# Exploring a nanobody's interface with a helix-turn-helix protein

The target is a helix-turn-helix domain protein from Methylophaga.

Target sequence: MQKKAKNRAEIIEQLKERMNSFKLTVTHDPLVPEWLAADMLRLKSDVFVEIVLLDDCPLKPIYKSGGRFYRLDDIAEFYETYE

Starting nanobody, numbered sequentially along the chain: DVQLVESGGGSVQAGGSLRLSCAASGRGVRYLLFAWFRQAPGKEREFVVAIFVRSGRTSYADSVKGRFTISVDNAKDTVYLQMNSLKPEDTAVYYCAAVAYLEGTPYRDRYWGLGTQVTVSS

This is the structural model for those sequences.
């Protein structure tokens, strides 16, 4: 369900609040686990993975212990330009 | 529900061109992206190209870069695949796909068309 456009700062604060609701640490450059990144974009997990593996997708995974993570700022950019 | 109907398939000699169309319909649908996949006999379905509806950003499989071009007519919810310099290895059933938000559902999901046959003879 797409709302009227929000600016980047509003999107980032919304996403940080969602991280906090799951008791995840919010740093100056937060990394979001894949399951939450998909949830933030309202995508089923398998669909999310297929999208981010496209060569030209701006949302790139960062591989760490515990799986794939995504920069909050990249999620916000995706939300802003594709929502 | 979301429905995708492909057309424009057919037979052509190598080096020729074809243009596929995919008409998307559905009430309360917002599209994130459209894609084309293809499946040759006895093989698994493979990705061909995708286009993000709002940004216009595209992603092409290496095997079709420079030969295939995807475009969208948002007024008609129709996606096109222009296929130039066709090769016998492009022979396949081509499927239109969409990732879309359907009003009243919690998550965006992927939807498929029924496919259209493309045959390229040498």
């Amino acid at each position: 369900m797409q709302k009227k456009a929000k600016n980047r700062a509003e999107i980032i604060e919304q996403l940080k609040e969602r991280m906090n609701s799951f008791k995840l640490t919010v740093t100056h450059d937060p990394l979001v686990p894949e399951w939450l990144a998909a949830d933030m974009l309202r995508l089923k997990s398998d669909v999310f993975v297929e999208i981010v593996l496209l060569d030209d997708c701006p949302l790139k995974p960062i591989y760490k212990s515990g799986g794939r993570f995504y920069r909050l700022d990249d999620i916000a950019e995706f939300y802003e330009t594709y929502e | 529900d979301v429905q995708l109907v492909e057309s424009g398939g057919g037979s052509v000699q190598a080096g020729g061109s074809l243009r596929l169309s995919c008409a998307a319909s559905g009430r309360g649908v917002r599209y994130l992206l459209f894609a084309w996949f293809r499946q040759a006999p006895g093989k698994e379905r493979e990705f061909v190209v995708a286009i993000f509806v709002r940004s216009g950003r595209t992603s092409y499989a290496d095997s079709v870069k420079g030969r295939f071009t995807i475009s969208v007519d948002n007024a008609k919810d129709t996606v096109y695949l222009q296929m130039n310099s066709l090769k016998p290895e492009d022979t396949a059933v081509y499927y239109c796909a969409a990732v879309a938000y359907l009003e009243g559902t919690p998550y965006r999901d992927r939807y498929w068309g029924l496919g259209t046959q493309v045959t390229v003879s040498s």

All structures and binding outcomes here are computed by a model, with nothing measured in the lab.

## Side chains across the three CDRs

What does p.Leu32Val do in CDR1, where the binder's leucine rests against the target's Tyr82? The design comes out behind the starting nanobody in the prediction. The model cannot place it on the target with confidence, so any explanation is tentative, but the shorter valine may fall short of the tyrosine ring.

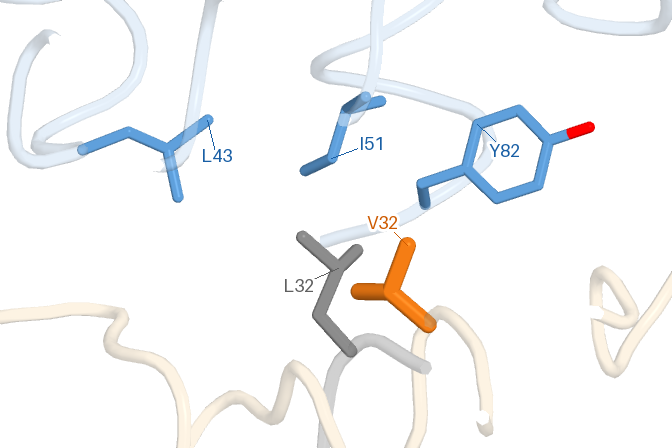
The p.Leu32Val change near target Leu43, Ile51 and Tyr82, with the old side chain gray, the new one orange and target residues blue. Only one of the repeated predictions is pictured each time, with dashes for its possible hydrogen bonds; the text counts only contacts that most of the models share.

How does p.Tyr107Arg fare in CDR3? The binder's tyrosine hydrogen-bonds to target Asp39 and lies against Arg42 and Leu43. Predicted affinity decreases sharply, and no reliable pose emerges. Arginine could pair with an aspartate, but here it probably sacrifices the ring's packing and brings positive charge close to the target's Arg42.

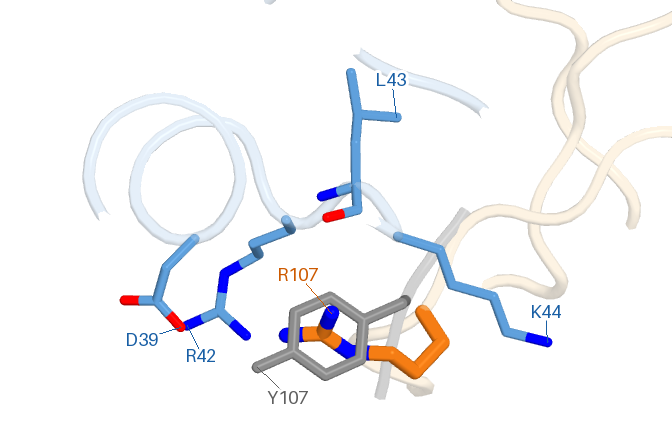
Close-up of p.Tyr107Arg with target Asp39, Arg42, Leu43 and Lys44.

And p.Arg57Leu, at a CDR2 arginine that touches target Pro58? The prediction is essentially level, so the starting design remains the incumbent. Leucine contacts the target's Asp56 and Tyr82 instead, while binder Ser59 loses its hydrogen bond to the backbone of target Asp55. Gains and losses may simply cancel.

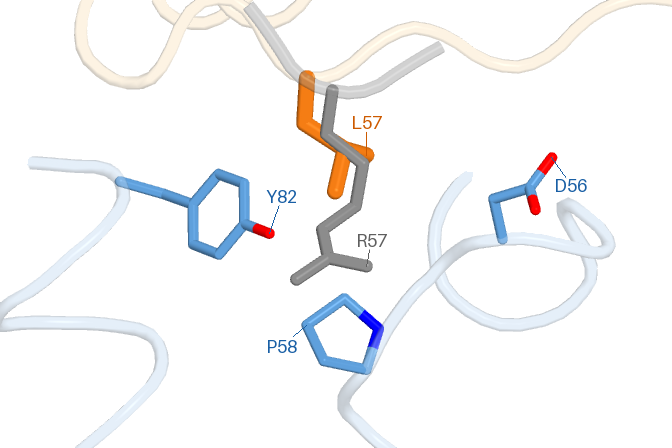
Close-up of p.Arg57Leu with target Asp56, Pro58 and Tyr82.

## CDR3 and the target's Asp46 and Glu50

The binder's Arg110 forms salt bridges with target Asp46 and Glu50, so what happens with p.Arg110Phe? This design is far inferior by the score, and its placement is uncertain. A bulky, rigid ring with no charge is plausibly a poor neighbor for these carboxylates.

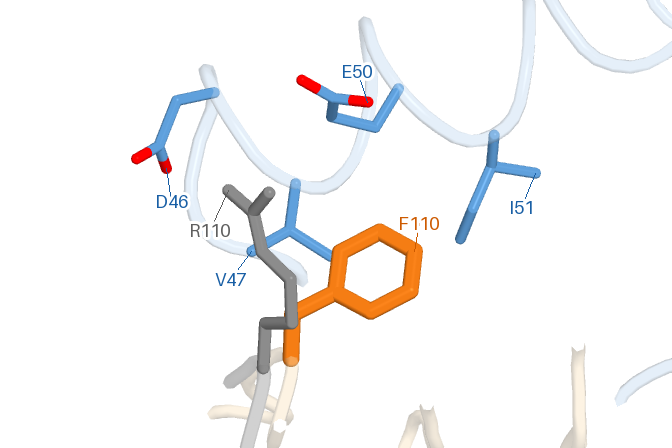
Close-up of p.Arg110Phe with target Asp46, Val47, Glu50 and Ile51.

What if p.Arg110Glu puts an acid in place of that same salt-bridging arginine? It is predicted to diminish binding greatly, again without a trustworthy pose. The likely cause is repulsion, since the glutamate would face the target's negatively charged Asp46 and Glu50.

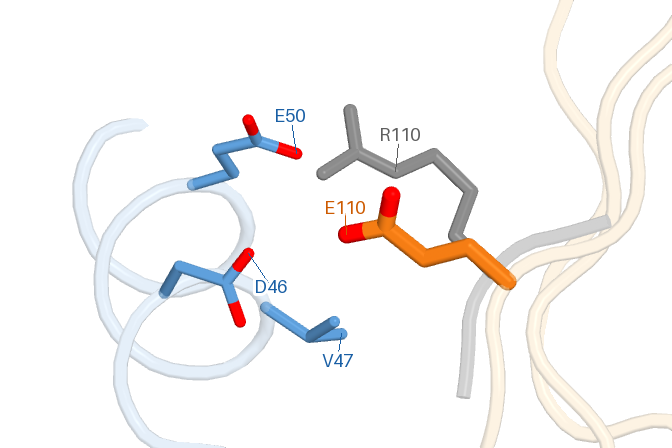
The p.Arg110Glu variant laid onto the earlier design's pose, with target Asp46, Val47 and Glu50.

## Around the target's Tyr82 and Arg42

How does p.Leu32Ala, which trims the binder's leucine beside target Tyr82 to a methyl group, compare with the incumbent? Predicted affinity decreases, and the model settles on no dependable arrangement. Together with valine, this suggests that the starting design benefits from leucine's reach.

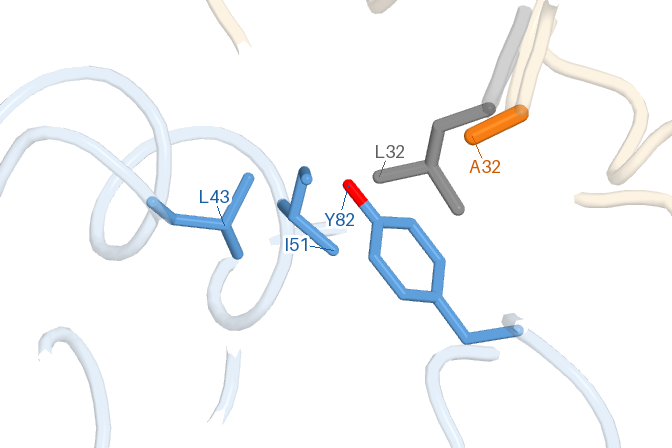
Close-up of p.Leu32Ala with target Leu43, Ile51 and Tyr82.

What comes of p.Ser55Asn, at a CDR2 serine that only grazes target Thr81? The design comes out ahead in the prediction and becomes the incumbent. Asparagine hydrogen-bonds to the backbone of Thr81 and leans on target Tyr82, so its longer polar side chain appears to span a gap that serine could not. The surroundings shift too: binder Arg57 meets Tyr82 as binder Leu32 leaves it, and binder Ala50 reaches target Leu54.

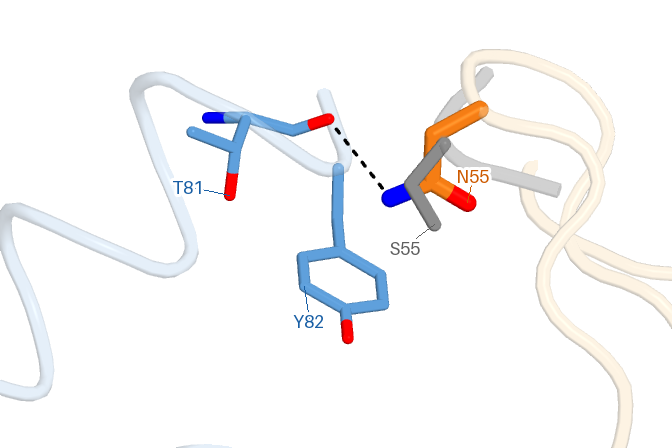
Close-up of p.Ser55Asn with target Thr81 and Tyr82.

Does p.Tyr101Leu matter, given that this CDR3 tyrosine has no consistent contact with the target? It is predicted to boost binding, and it is carried forward alongside p.Ser55Asn. The leucine merely brushes target Arg42, which hardly explains the gain. Removing the large ring may help the loop settle.

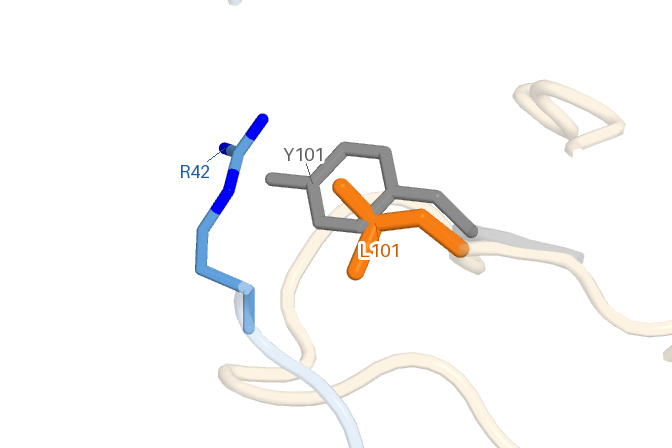
Close-up of p.Tyr101Leu with target Arg42.

In the incumbent, binder Arg57 both hydrogen-bonds to target Tyr82 and lies against it. What is the effect of p.Arg57Ser? The design is inferior by the score. Serine makes only glancing contact with target Asp56 and Tyr82, and binder Asn55 loses its bond to the backbone of target Thr81. A side chain this short probably leaves that part of CDR2 poorly supported.

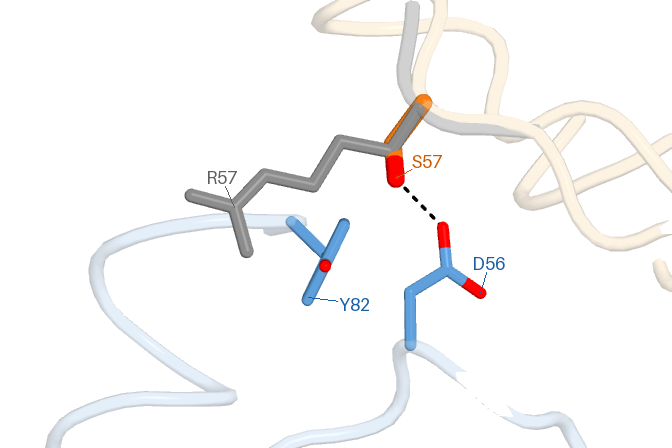
Close-up of p.Arg57Ser with target Asp56 and Tyr82.

## Lys44 and the target's C-terminal end

What about p.Asp109Ala, where the CDR3 aspartate sits against target Lys44 in a salt bridge? The design comes out far behind in the prediction, with no convincing pose. Alanine cannot pair with the lysine, which suggests that this charge pair helps anchor the loop.

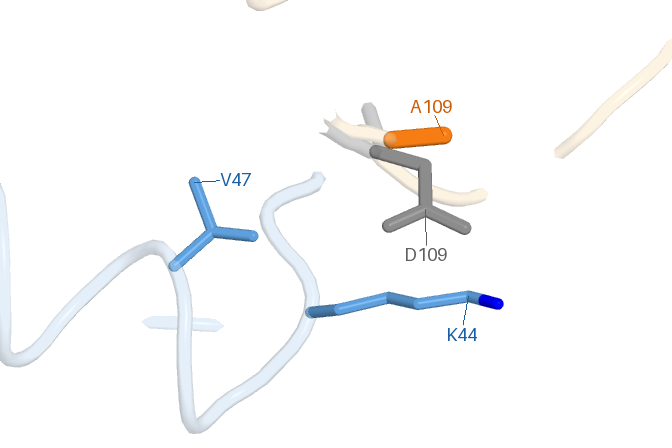
The p.Asp109Ala variant laid onto the earlier design's pose, with target Lys44 and Val47.

The binder's Arg54, in CDR2, lies along target Tyr82 and Glu83 and hydrogen-bonds to the latter's backbone. Where does p.Arg54Asn leave things? Predicted affinity decreases. The new asparagine still touches Tyr82 and bonds to the backbone of target Thr81, but binder Asn55 loses its own bond there. The design apparently swaps one donor for another while giving up its reach to Glu83.

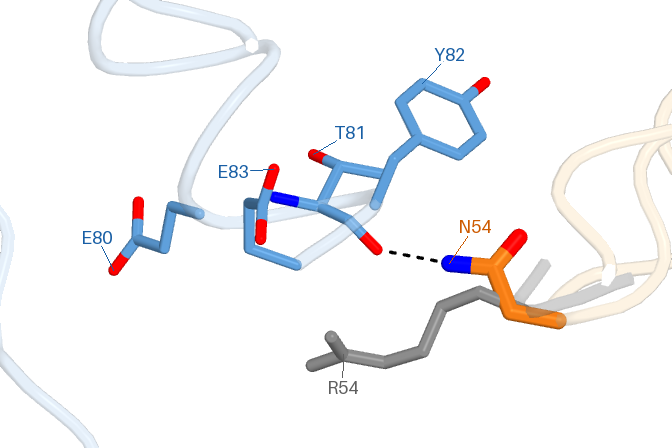
Close-up of p.Arg54Asn with target Glu80, Thr81, Tyr82 and Glu83.

## Neighbors of the target's Arg42, Tyr82 and Val47

How does the model respond to p.Arg30Ser, at a CDR1 arginine that sits near the target's Arg42? This design is superior by the score and takes over as the incumbent, keeping Asn55 and Leu101. Serine makes no lasting contact with the target, so the benefit probably comes from removing repulsion between like charges. Binder Ser59 also gains contact with target Asp55.

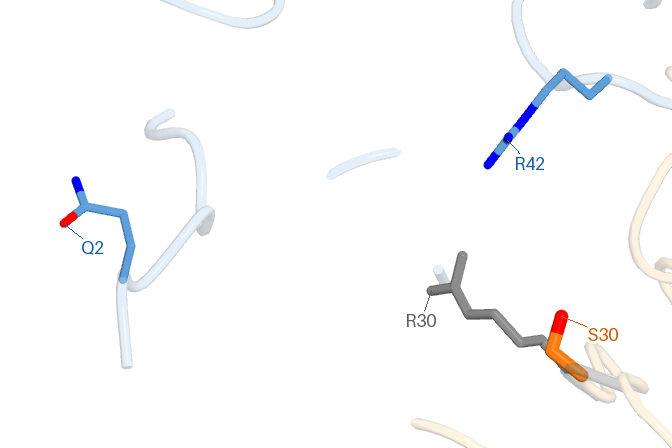
Close-up of p.Arg30Ser with target Gln2 and Arg42.

What does p.Arg57Asn make of the binder arginine's hydrogen bond and packing with target Tyr82? The change is predicted to diminish binding. Asparagine keeps both interactions, although binder Ser59 loses its packing against target Asp55. The contacts do not fully explain the drop, but serine and asparagine may both lack the nonpolar bulk that arginine and leucine supply.

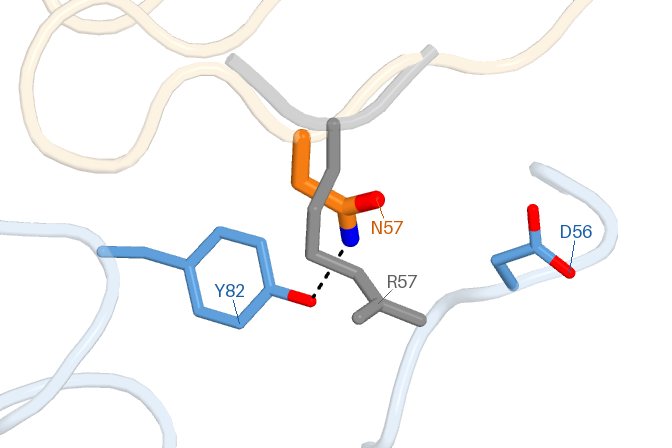
Close-up of p.Arg57Asn with target Asp56 and Tyr82.

Binder Val99, near the start of CDR3, nestles against target Val47. What follows from p.Val99Pro? Predicted affinity decreases steeply, and the model finds no pose it can trust. Proline restricts the backbone and removes its amide hydrogen, so it may distort the loop that carries binder residues 107 to 110.

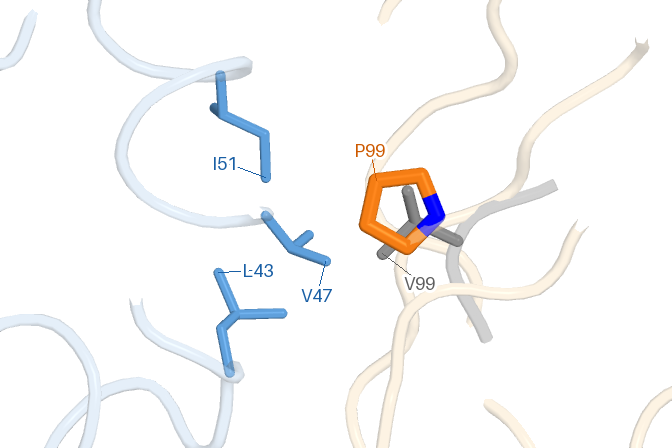
Close-up of p.Val99Pro with target Leu43, Val47 and Ile51.

Binder Arg110 now touches target Val47 as well as pairing with Asp46 and Glu50. How does p.Arg110Ile compare? The designs are about even by the score, and the incumbent stays. Isoleucine gives up the salt bridges but keeps the Val47 contact, while binder Tyr107 gains contact with target Lys44. Positive charge therefore seems dispensable in this background. A compact aliphatic side chain may fit where a ring or an acid did not, though those were tested in the starting design.

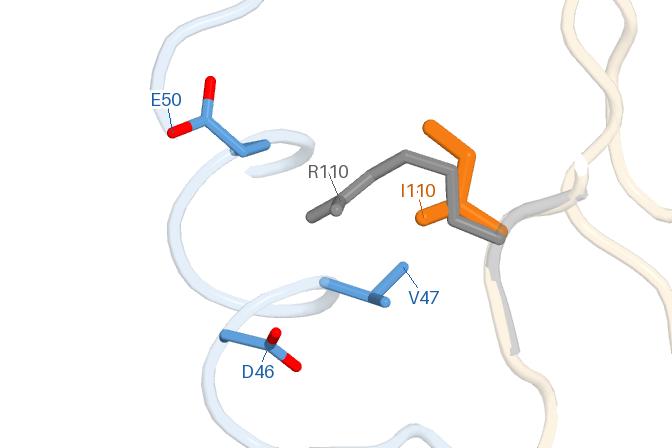
Close-up of p.Arg110Ile with target Asp46, Val47 and Glu50.

## CDR2 from the target's Leu54 to Glu83

What happens with p.Ser59Trp? The binder's serine tucks against target Leu54 and Asp55, hydrogen-bonding to the aspartate's backbone and side chain. This design is predicted to diminish binding substantially. Tryptophan touches target Leu54 and Tyr82 but makes no bond to Asp55, and binder Ala50 and Phe52 both lose Leu54. The large ring seems to wedge a snug region apart.

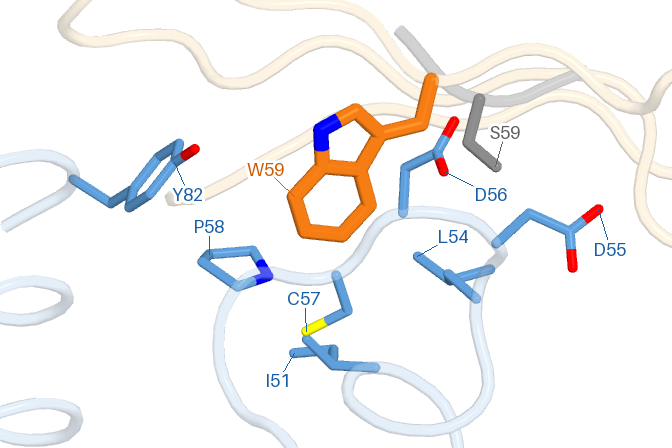
Close-up of p.Ser59Trp with nearby target residues, including Leu54, Asp55 and Tyr82.

In the incumbent, binder Arg54 hydrogen-bonds to the backbones of target Glu80 and Glu83 and lies against Tyr82 and Glu83. What does p.Arg54Ile bring? It comes out far behind in the prediction. Isoleucine retains only the Tyr82 contact, since its side chain cannot donate hydrogen bonds. Binder Asn55 and Arg57 also switch hydrogen-bond partners, suggesting that the arginine helps organize its neighbors.

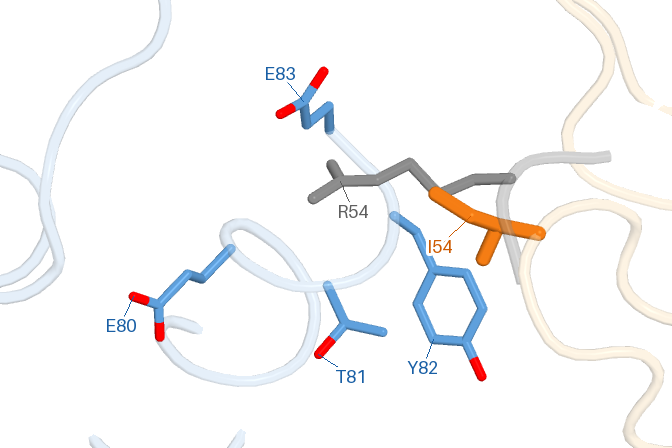
Close-up of p.Arg54Ile with target Glu80, Thr81, Tyr82 and Glu83.

And p.Arg54Val, which puts a smaller branched residue in place of that same backbone-binding arginine? The design is inferior by the score, though less severely than with isoleucine. Valine likewise touches only target Tyr82 and causes the same rearrangements, so the contacts do not explain the difference in size. Every replacement tried here loses target Glu83, pointing to a need for a long hydrogen-bond donor.

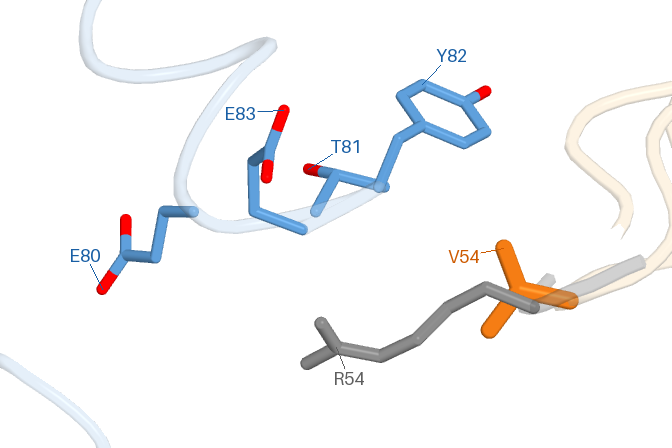
Close-up of p.Arg54Val with target Glu80, Thr81, Tyr82 and Glu83.

## CDR3 beside the target's Arg42

The binder's Leu101 now rests against target Arg42, so how does p.Leu101Pro fare? Predicted affinity holds roughly steady, and leucine stays. Proline has no persistent target contact, though small gains appear elsewhere, such as binder Phe52 meeting target Ile51. This fits the idea that shedding tyrosine mattered more than gaining leucine's contact.

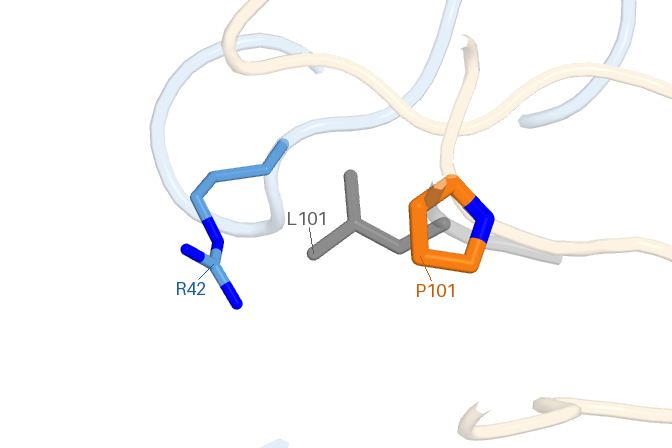
Close-up of p.Leu101Pro with target Arg42.

## The whole interface

The best design carries p.Arg30Ser + p.Ser55Asn + p.Tyr101Leu. It comes out far ahead of the starting nanobody in the prediction, and its interface is modelled with confidence.

Its sequence: DVQLVESGGGSVQAGGSLRLSCAASGRGVSYLLFAWFRQAPGKEREFVVAIFVRNGRTSYADSVKGRFTISVDNAKDTVYLQMNSLKPEDTAVYYCAAVALLEGTPYRDRYWGLGTQVTVSS

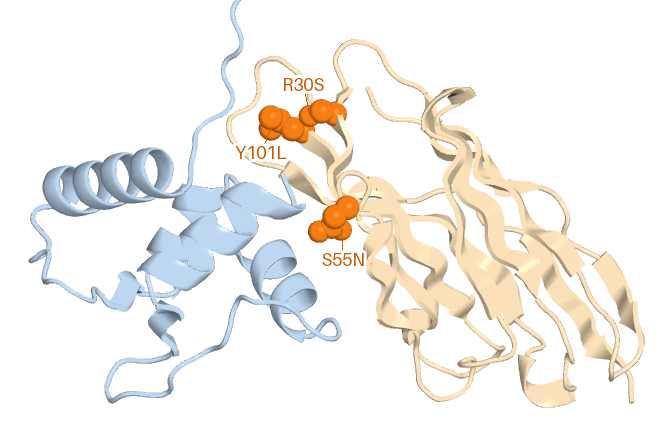
The whole final complex, with the target pale blue, the binder pale orange and side chains that differ from the start as orange spheres.

So what does this target want from a binder? In CDR3, the predictions favor tyrosine at 107 against target Asp39, Arg42 and Leu43, aspartate at 109 opposite target Lys44, and valine over proline at 99. Position 110 accepts arginine or isoleucine beside target Val47, while 101 accepts leucine or proline. Binder Arg108 bonds to the target backbone and pairs with Glu83, though it was never varied.

In CDR2, the predictions favor hydrogen bonds to the target's C-terminal backbone, from a long arginine at 54 and an asparagine at 55. Position 57 does best with a sizeable side chain beside target Tyr82, and 59 with a small, polar serine against target Asp55. Nonpolar binder residues Leu33, Phe47, Ala50 and Phe52 cover the target's Ile51, Leu54 and Phe78, but their individual importance is untested.

The predictions disfavor arginine near the target's Arg42, whether at binder position 30 or 107, and an acid or a phenyl ring at 110. They also count against tryptophan at 59, tyrosine at 101, short side chains at 54 or 57 and, at least in the starting design, a shortened Leu32.